# Side-chain swaps in a minibinder against tRNA 2-thiouridine synthesizing protein D

The target was bacterial tRNA 2-thiouridine synthesizing protein D.

Target sequence: MHITIQLNVPPYTNEDVDTAIHLAETLLKKGHKVSIFLFADSVLATNKLVKPMRADRNLPSKLQELSNNGAEIHICGLCAQYRGITEDMKIDNSVFSGLPEMASLIYNSDRYINLMP

Starting binder sequence: ALSRLQKPQQYFINIIIYLKNSRNYKIYRKKYRKEIKIIIKLLRILEKLEEILRKTKNKKIKKILKKIYTYIFRIIYRLIKQIEKA

Co-folded model of the target and the binder:
């Protein structure tokens, strides 16, 4: 199956990004195709220059690991631009995406899970 | 004129969500596969044109690009409405 998880809320204050990572890890282990679409404030989790003091809160590292394991990581490009996140700052093997890519994922995924606040 | 219309990207997303929630989704997904692929490609072109229009300062070139933008905008809307009416 192709499952897409959309995130909208900021990392570190909310646990939605942490939950999505755990879900994505489980789905990848079961052999599913996984895409993650980071929208709005959730794009802050993709800034690899952020170095949290706690290793278990290193969200950019965990997202990078998901990408290395085959997950597609889509980052809202406009959302990142407004938050000062550049190509050099985002995790590797991720793409800046917009509403056309979101629409494509909604249409083509077998499941589309939007984690709304 | 176009400023009164919902952005085609948002209109398309709303229609796709509506279709995905309908009991006939599997039929619509198959039936409109080609149209949906075309709409997605045209939306990417439209977003590129929006970016170019923001950067372009030559009034003559900008006027030509706005005409192309309007033409593509209207094609996208017509295609989305065909899916909506089905």
């Amino acid at each position: 199956m192709h499952i897409t998880i959309q995130l909208n809320v900021p990392p570190y204050t909310n646990e939605d990004v942490d939950t999505a990572i755990h879900l994505a890890e489980t789905l990848l282990k079961k052999g599913h195709k996984v895409s993650i679409f980071l929208f709005a404030d959730s794009v802050l989790a993709t800034n690899k220059l952020v170095k949290p003091m706690r290793a278990d809160r290193n969200l950019p590292s965990k997202l990078q690991e998901l990408s290395n394991n085959g997950a597609e990581i889509h980052i809202c490009g406009l959302c990142a631009q407004y938050r000062g996140i550049t190509e050099d700052m985002k995790i590797d093997n991720s793409v800046f995406s917009g509403l056309p890519e979101m629409a494509s994922l909604i249409y083509n995924s077998d499941r589309y899970i939007n984690l709304m606040p | 004129a176009l400023s009164r219309l919902q952005k085609p990207q948002q209109y398309f997303i709303n229609i796709i969500i509506y279709l995905k929630n309908s009991r006939n989704y599997k039929i619509y997904r198959k039936k409109y596969r080609k149209e949906i692929k075309i709409i997605i490609k045209l939306l990417r072109i439209l977003e590129k044109l929006e970016e170019i229009l923001r950067k372009t300062k030559n009034k003559k070139i900008k006027k030509i690009l706005k005409k192309i933008y309007t033409y593509i905008f209207r094609i996208i809307y017509r295609l989305i409405k065909q899916i909506e009416k089905a």

Every structure and every verdict on binding here came from prediction, and none from measurement.

## Step 1: I13F

The starting design served as the first reference. In its first helix, Ile13, which lay against the target's Leu99 and Ala103, was swapped for phenylalanine. In the I13F variant, predicted recognition of the target was poorer than in the reference.

The variant could not be placed reliably on the target, so its contacts were unknown. The aromatic ring may have been too bulky for the space. Ile13 stayed.

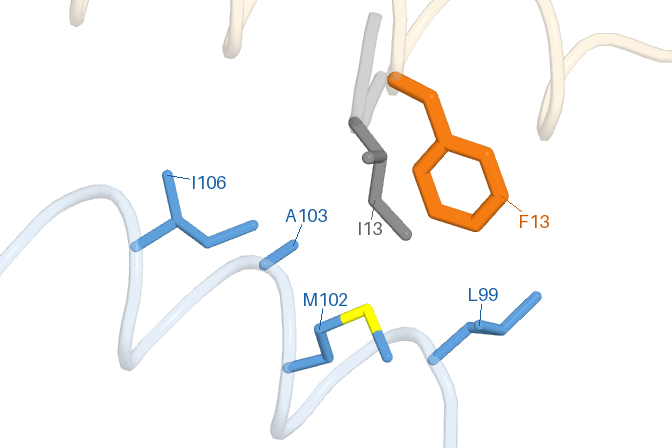
I13F overlaid on the earlier design's pose, with the old side chain in gray, the new one in orange, and target residues Leu99, Met102, Ala103 and Ile106 in blue. Only one of the repeated predictions is pictured each time, with dashes for its possible hydrogen bonds; the description keeps to bonds found in a majority of the models.

## Step 2: I36V

Ile36, in the binder's second helix, touched the target's Tyr107 and was shortened to valine. Versus the reference, the I36V variant was predicted to be the stronger binder.

Valine still met Tyr107. Elsewhere, the binder's Arg29 gained contact with the target's Asn108, and its Glu47 no longer sat near the like charge of the target's Glu101. Removing a carbon may have let the helix settle more comfortably. This variant became the reference.

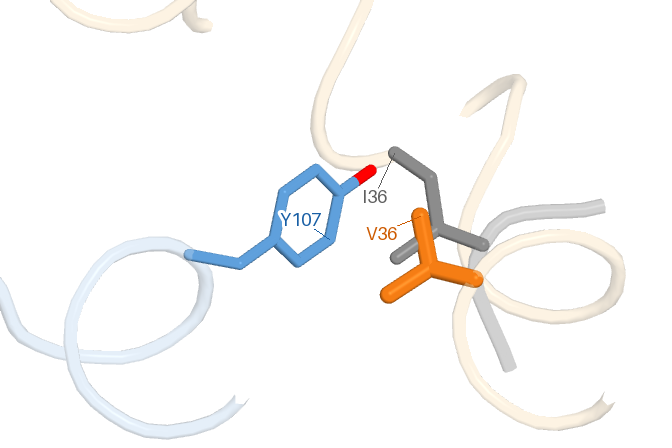
I36V beside the target's Tyr107.

## Step 3: Q10F/R29K

Gln10, in the binder's first helix, had no lasting target contact and became phenylalanine, while Arg29 in the second became lysine. The arginine had touched and hydrogen-bonded with the target's Tyr107 and Asn108, and formed a salt bridge with Asp110. According to the prediction, Q10F/R29K made the binder better at holding the target.

Phe10 reached the target's Leu99, and Lys29 kept the arginine's contacts except for the salt bridge. Covering more of a hydrophobic leucine was a plausible benefit, but neither swap was tested alone. Both were carried forward.

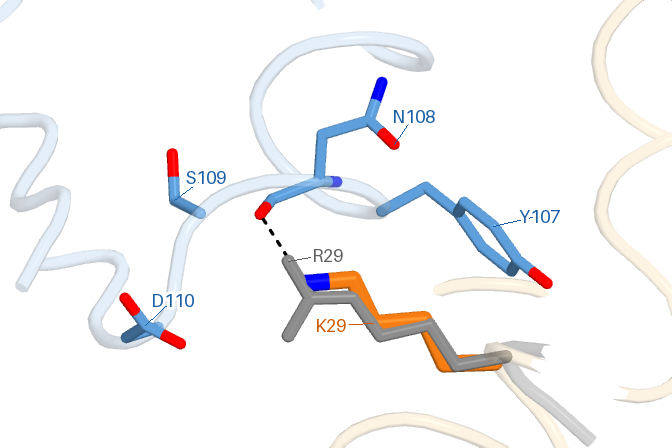
R29K with target residues Tyr107, Asn108, Ser109 and Asp110.

## Step 4: I16L

The binder's Ile16, a first-helix residue resting on the target's Ile106 and Tyr107, was changed to leucine. In the I16L variant, modelled recognition of the target was improved over the reference.

Leu16 lay against Ala103 and Tyr107, and the binder's Ile13 now also reached the target's Met102 and Ile106. The binder's Tyr28 lost a backbone hydrogen bond to Tyr107, and its Lys29 stopped packing against Asn108. Moving the side chain's branch outward probably let neighboring hydrophobic groups fit together well enough to outweigh those losses. The swap joined the reference.

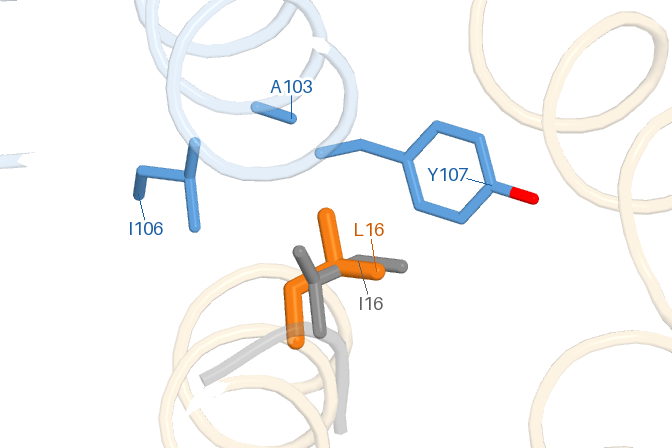
I16L among the target's Ala103, Ile106 and Tyr107.

## Step 5: K37H

Histidine replaced Lys37, which sat in the binder's second helix without consistently touching the target. Versus the reference, the K37H variant was expected to be about an equally good binder.

Histidine found no steady partner on the target either, which likely explained the indifference. The swap was not kept.

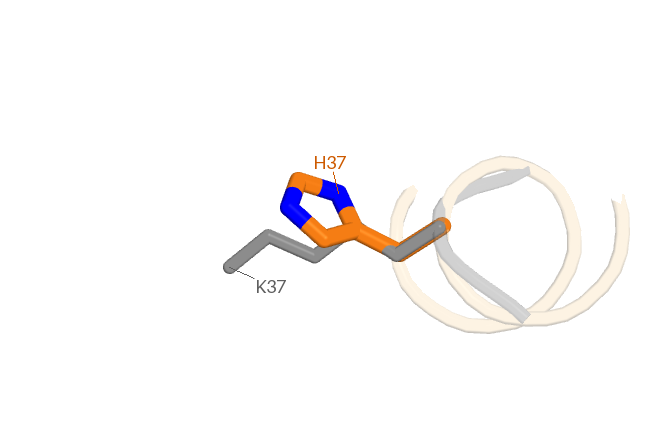
K37H, with no target residue near enough to be drawn.

## Step 6: I13V/I40E

This step changed the binder's Ile13, which contacted the target's Leu99, Met102, Ala103 and Ile106, and its second-helix Ile40, which contacted Pro100 and Ser104. According to the prediction, I13V/I40E made the binder much worse at holding the target.

No trustworthy bound arrangement emerged. Valine may have underfilled the hydrophobic patch, and glutamate may have put a charge where shedding water was costly, but their effects could not be separated. Both isoleucines stayed.

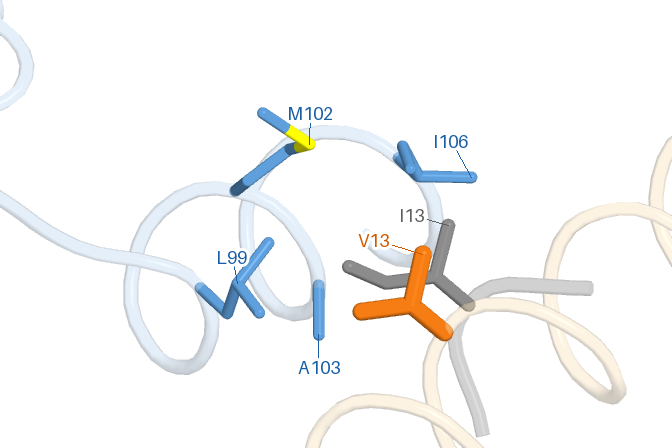
I13V with the target's Leu99, Met102, Ala103 and Ile106.

## Step 7: I13L

The binder's Ile13, still nestled among the target's Leu99, Met102, Ala103 and Ile106, was swapped for its isomer leucine. In the I13L variant, computed recognition of the target was far poorer than in the reference.

Leu13 lost Ile106 while keeping the other partners. The binder's Ile40 picked up Ala103, and its Glu47 again approached the target's negatively charged Glu101. Since the side chain's size was unchanged, this site apparently depended on shape: the same swap had helped at position 16. The reference was unchanged.

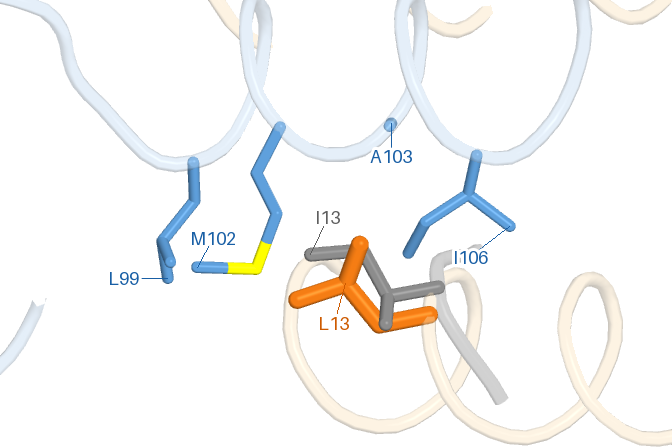
I13L facing target residues Leu99, Met102, Ala103 and Ile106.

## Step 8: I13S/I40M

Serine replaced the binder's Ile13 at the same hydrophobic patch, and methionine replaced its Ile40 over the target's Pro100 and Ser104. Versus the reference, the I13S/I40M variant was predicted to be by far the weaker binder.

Its position on the target was too uncertain for contacts to be read. A small, polar serine would be a poor cover for the patch, although the longer methionine could also have contributed. Neither swap was adopted.

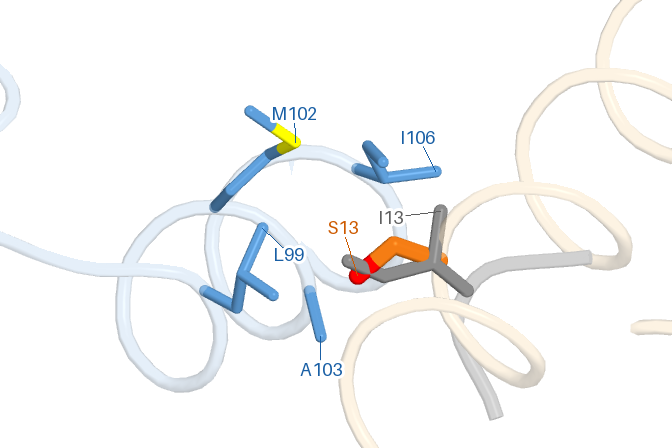
I13S near the target's Leu99, Met102, Ala103 and Ile106.

## Step 9: K20R

Lys20, in the binder's first helix, became arginine. The lysine had hydrogen-bonded to the target backbone at Ile106 and Ser109 and leaned on Ile106 and Tyr112. According to the prediction, K20R made the binder no better or worse at holding the target.

Arginine preserved these contacts and added a hydrogen bond to the backbone of the target's Asp110. An extra polar bond often gains little because it replaces one with water, which may have been the case here. Lys20 was retained.

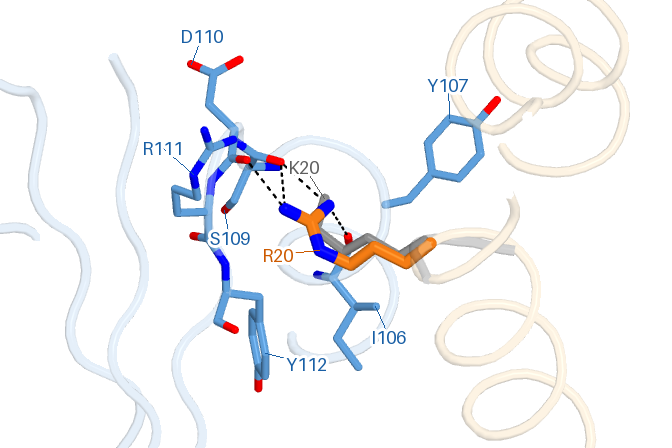
K20R alongside target residues including Ile106, Ser109, Asp110 and Tyr112.

## Step 10: Y69A

Tyr69, in the binder's third helix, made no sustained contact with the target and was cut back to alanine. In the Y69A variant, predicted recognition of the target was much poorer than in the reference.

Ala69 made none either, so contacts did not explain the result. The large ring might have supported the binder's own fold. Tyr69 stayed.

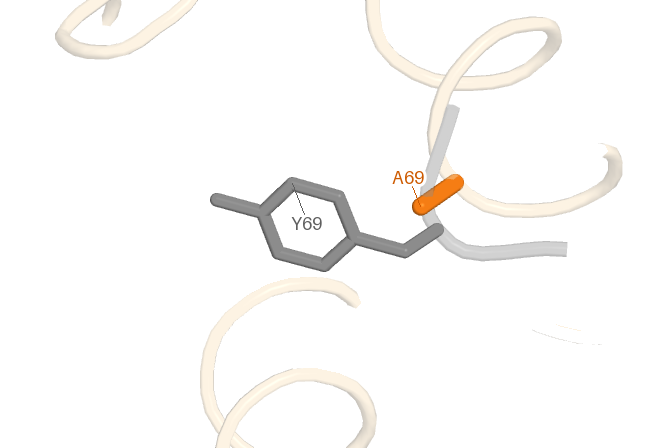
Y69A, with no target residue close enough to appear.

## Step 11: Y25F

The binder's second-helix Tyr25, which hydrogen-bonded to the backbone of the target's Tyr107, was swapped for phenylalanine. Versus the reference, the Y25F variant was modelled as a comparably good binder.

Without the hydroxyl, the hydrogen bond disappeared and the ring rested against Tyr107 instead. Nonpolar contact seemed to compensate for the polar one. The reference kept tyrosine.

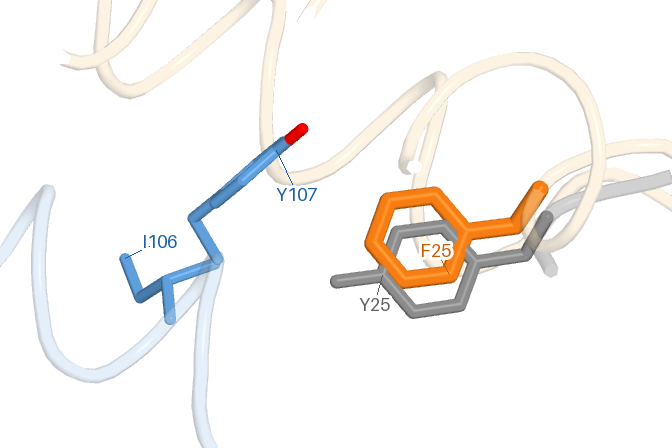
Y25F next to the target's Ile106 and Tyr107.

## Step 12: Y25W/E47D

The binder's Tyr25, with its hydrogen bond to the target's Tyr107 backbone, became tryptophan. Farther along the same helix, Glu47, which touched the target's Pro100, became aspartate. According to the prediction, Y25W/E47D made the binder far better at holding the target.

Trp25 lay against Tyr107, Asp47 still touched Pro100, and the binder's Ile40 gained contact with Ala103. The broad indole may have covered Tyr107 more fully, and the shorter acid may have kept its charge farther from the target's Glu101. Neither swap could be credited alone, and both entered the reference.

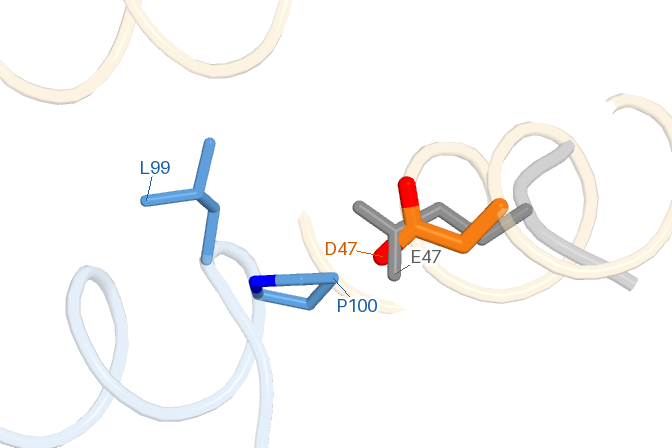
E47D with the target's Leu99 and Pro100.

## Step 13: K29M/I40A

Methionine replaced the binder's Lys29, which touched the target's Tyr107 and bonded to it through its own backbone. Alanine replaced Ile40, which spanned the target's Pro100, Ala103 and Ser104. In the K29M/I40A variant, recognition of the target was computed to be far poorer than in the reference.

The complex could not be modelled with confidence. Alanine plausibly left a gap in the interface, though the methionine's share of the loss was unknown. Both swaps were dropped.

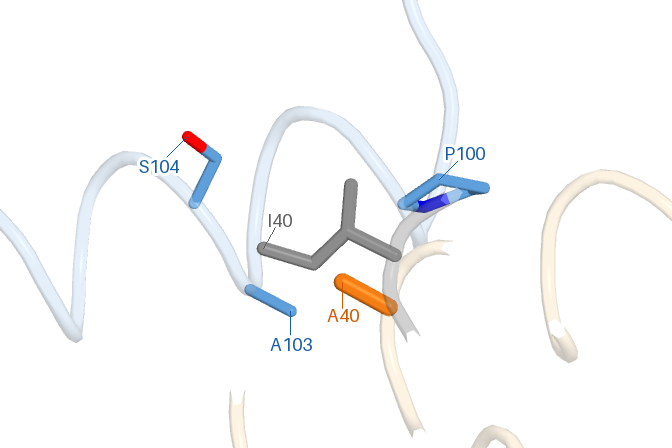
I40A opposite target residues Pro100, Ala103 and Ser104.

## Step 14: F10L/K29M

Here the binder's Phe10, lying on the target's Leu99, became leucine, and its Lys29, beside Tyr107, again became methionine. Versus the reference, the F10L/K29M variant was expected to be the weaker binder.

Both new residues kept their predecessors' contacts, but the binder's Ile40 lost Ala103. Leucine may have covered Leu99 less well than the ring did, or removing the lysine's charge may have carried a cost. The reference stood.

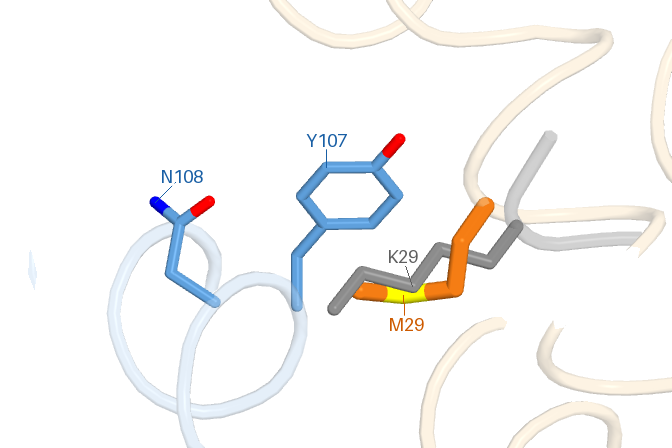
K29M beside the target's Tyr107 and Asn108.

## Step 15: Q9L/V36I

Gln9, in the binder's first helix, touched the target's Leu99 and became leucine. Val36, against the target's Tyr107, reverted to isoleucine. According to the prediction, Q9L/V36I left the binder much less able to hold the target.

Both positions kept their partners, and the binder's Lys20 gained contact with Tyr112. However, its Phe10 came away from Leu99 and its Leu16 from Tyr107, suggesting that the swaps displaced neighbors sharing those target residues. A cost from restoring Ile36 would agree with step 2, although Leu9 could also have mattered. Neither was kept.

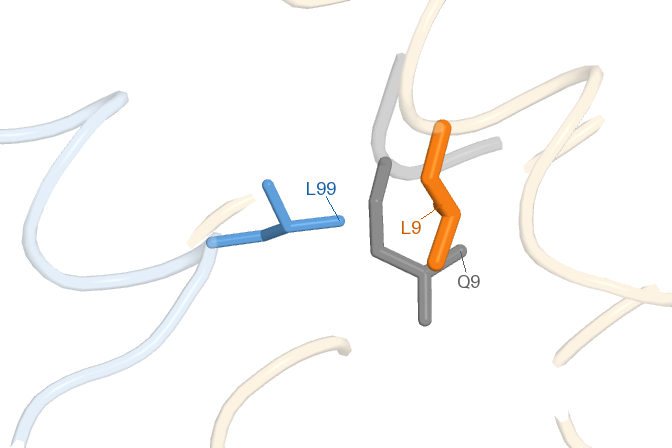
Q9L with the target's Leu99.

## Step 16: L19H

The binder's Leu19, a first-helix residue with no regular partner on the target, was changed to histidine. In the L19H variant, predicted recognition of the target was roughly equal to that of the reference.

His19 also stayed out of steady contact, so the position probably contributed little to the interface despite adjoining Lys20. Leu19 remained.

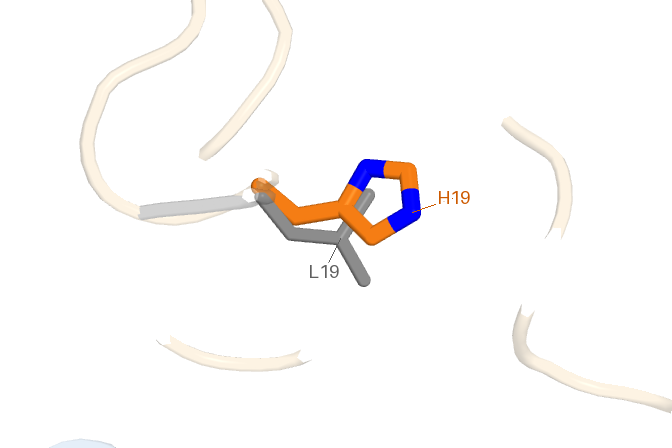
L19H, with no target residue within drawing range.

## Step 17: R44K/Y69I

Arg44, in the binder's second helix, rested on the target's Pro100 and formed a salt bridge with Glu101. It became lysine, while the binder's Tyr69, outside the interface, became isoleucine. Versus the reference, the R44K/Y69I variant was predicted to bind more weakly.

Lys44 touched Pro100 and Glu101 but formed no salt bridge, and Ile69 had no stable target contact. Lysine may have lacked arginine's reach, but step 10 suggested that losing Tyr69 could hurt by itself. Both swaps were discarded.

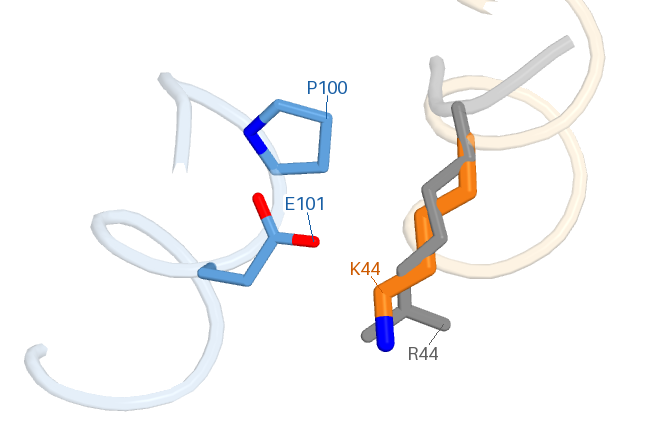
R44K near target residues Pro100 and Glu101.

## Step 18: K20R/K29F

Arginine replaced the binder's Lys20, which touched the target's Ile106 and bonded to the backbone there and at Ser109. Phenylalanine replaced Lys29, next to the target's Tyr107. According to the prediction, K20R/K29F made the binder worse at holding the target.

Arg20 added a bond to the Asp110 backbone and shifted its packing from Ile106 to Tyr112. Phe29 kept the lysine's contacts, but the binder's Trp25 lost Tyr107. The new ring may have crowded the tryptophan. K20R alone had been neutral, but that was before Trp25 was present, so it could not be cleared. Both lysines stayed.

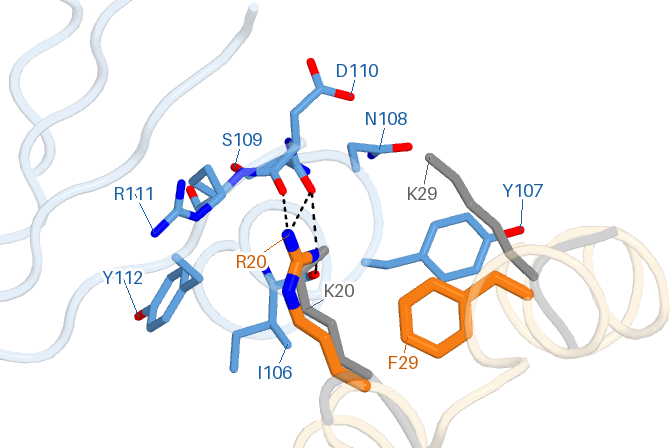
K20R and K29F with the target stretch from Ile106 to Tyr112.

## Step 19: K29Q

The binder's Lys29, with its packing and backbone hydrogen bond to the target's Tyr107, was swapped for glutamine. In the K29Q variant, modelled recognition of the target about matched that of the reference.

Gln29 kept those interactions and added a hydrogen bond to Tyr107's backbone, while the binder's Ile40 lost Ala103. These changes may have offset each other, and a positive charge did not appear essential here. The swap was not carried forward.

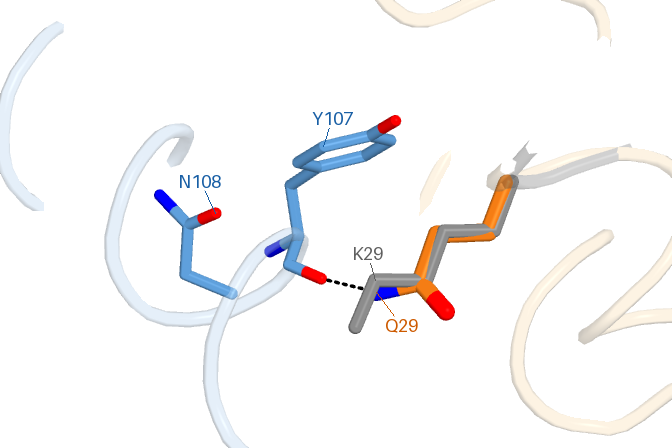
K29Q alongside the target's Tyr107 and Asn108.

## The final design: Q10F/I16L/Y25W/R29K/I36V/E47D

The best design overall was the reference established in step 12. It was predicted to bind far better than the starting design, and its interface was modelled with confidence.

Final binder sequence: ALSRLQKPQFYFINILIYLKNSRNWKIYKKKYRKEVKIIIKLLRILDKLEEILRKTKNKKIKKILKKIYTYIFRIIYRLIKQIEKA

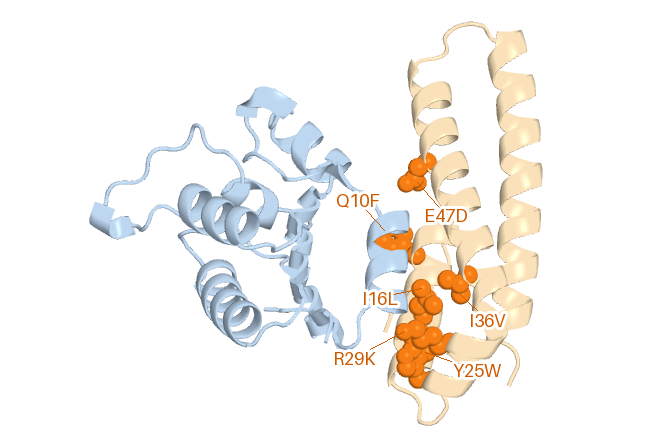
The whole final complex, with the target in pale blue, the binder in pale orange, and side chains that differ from the start as orange spheres.

## What the predictions favored

The predictions favored closely fitted hydrophobic side chains along the target helix from Leu99 to Tyr107. On the binder's first helix, isoleucine was preferred at position 13, where it met Leu99, Met102, Ala103 and Ile106, and every variant that replaced it fared worse. Around it, the binder's Gln9 and Phe10 covered Leu99, Phe12 met Ala103, Ile17 met Ile106, and leucine at position 16 bridged Ala103 and Tyr107. A long, positively charged hydrogen-bond donor at position 20 suited the target backbone at Ile106 and Ser109.

On the second helix, the favored design surrounded the target's Tyr107 with a large aromatic at position 25, lysine or glutamine at 29, and a compact valine at 36. The binder's Ile40, Leu43, Arg44 and Asp47 gathered around the target's Pro100, with the arginine also pairing with Glu101. Phe10 with Lys29, and Trp25 with Asp47, earned their places only as pairs.

The predictions argued against reshaping Ile13 or removing the binder's Tyr69, even though the latter lay outside the interface. On the less direct evidence of paired swaps, they also disfavored replacing Ile40, giving up the Arg44 salt bridge, or putting a ring at position 29. Extra hydrogen bonds to the target backbone brought no predicted gain by themselves, and the fit of the nonpolar side chains appeared to matter more.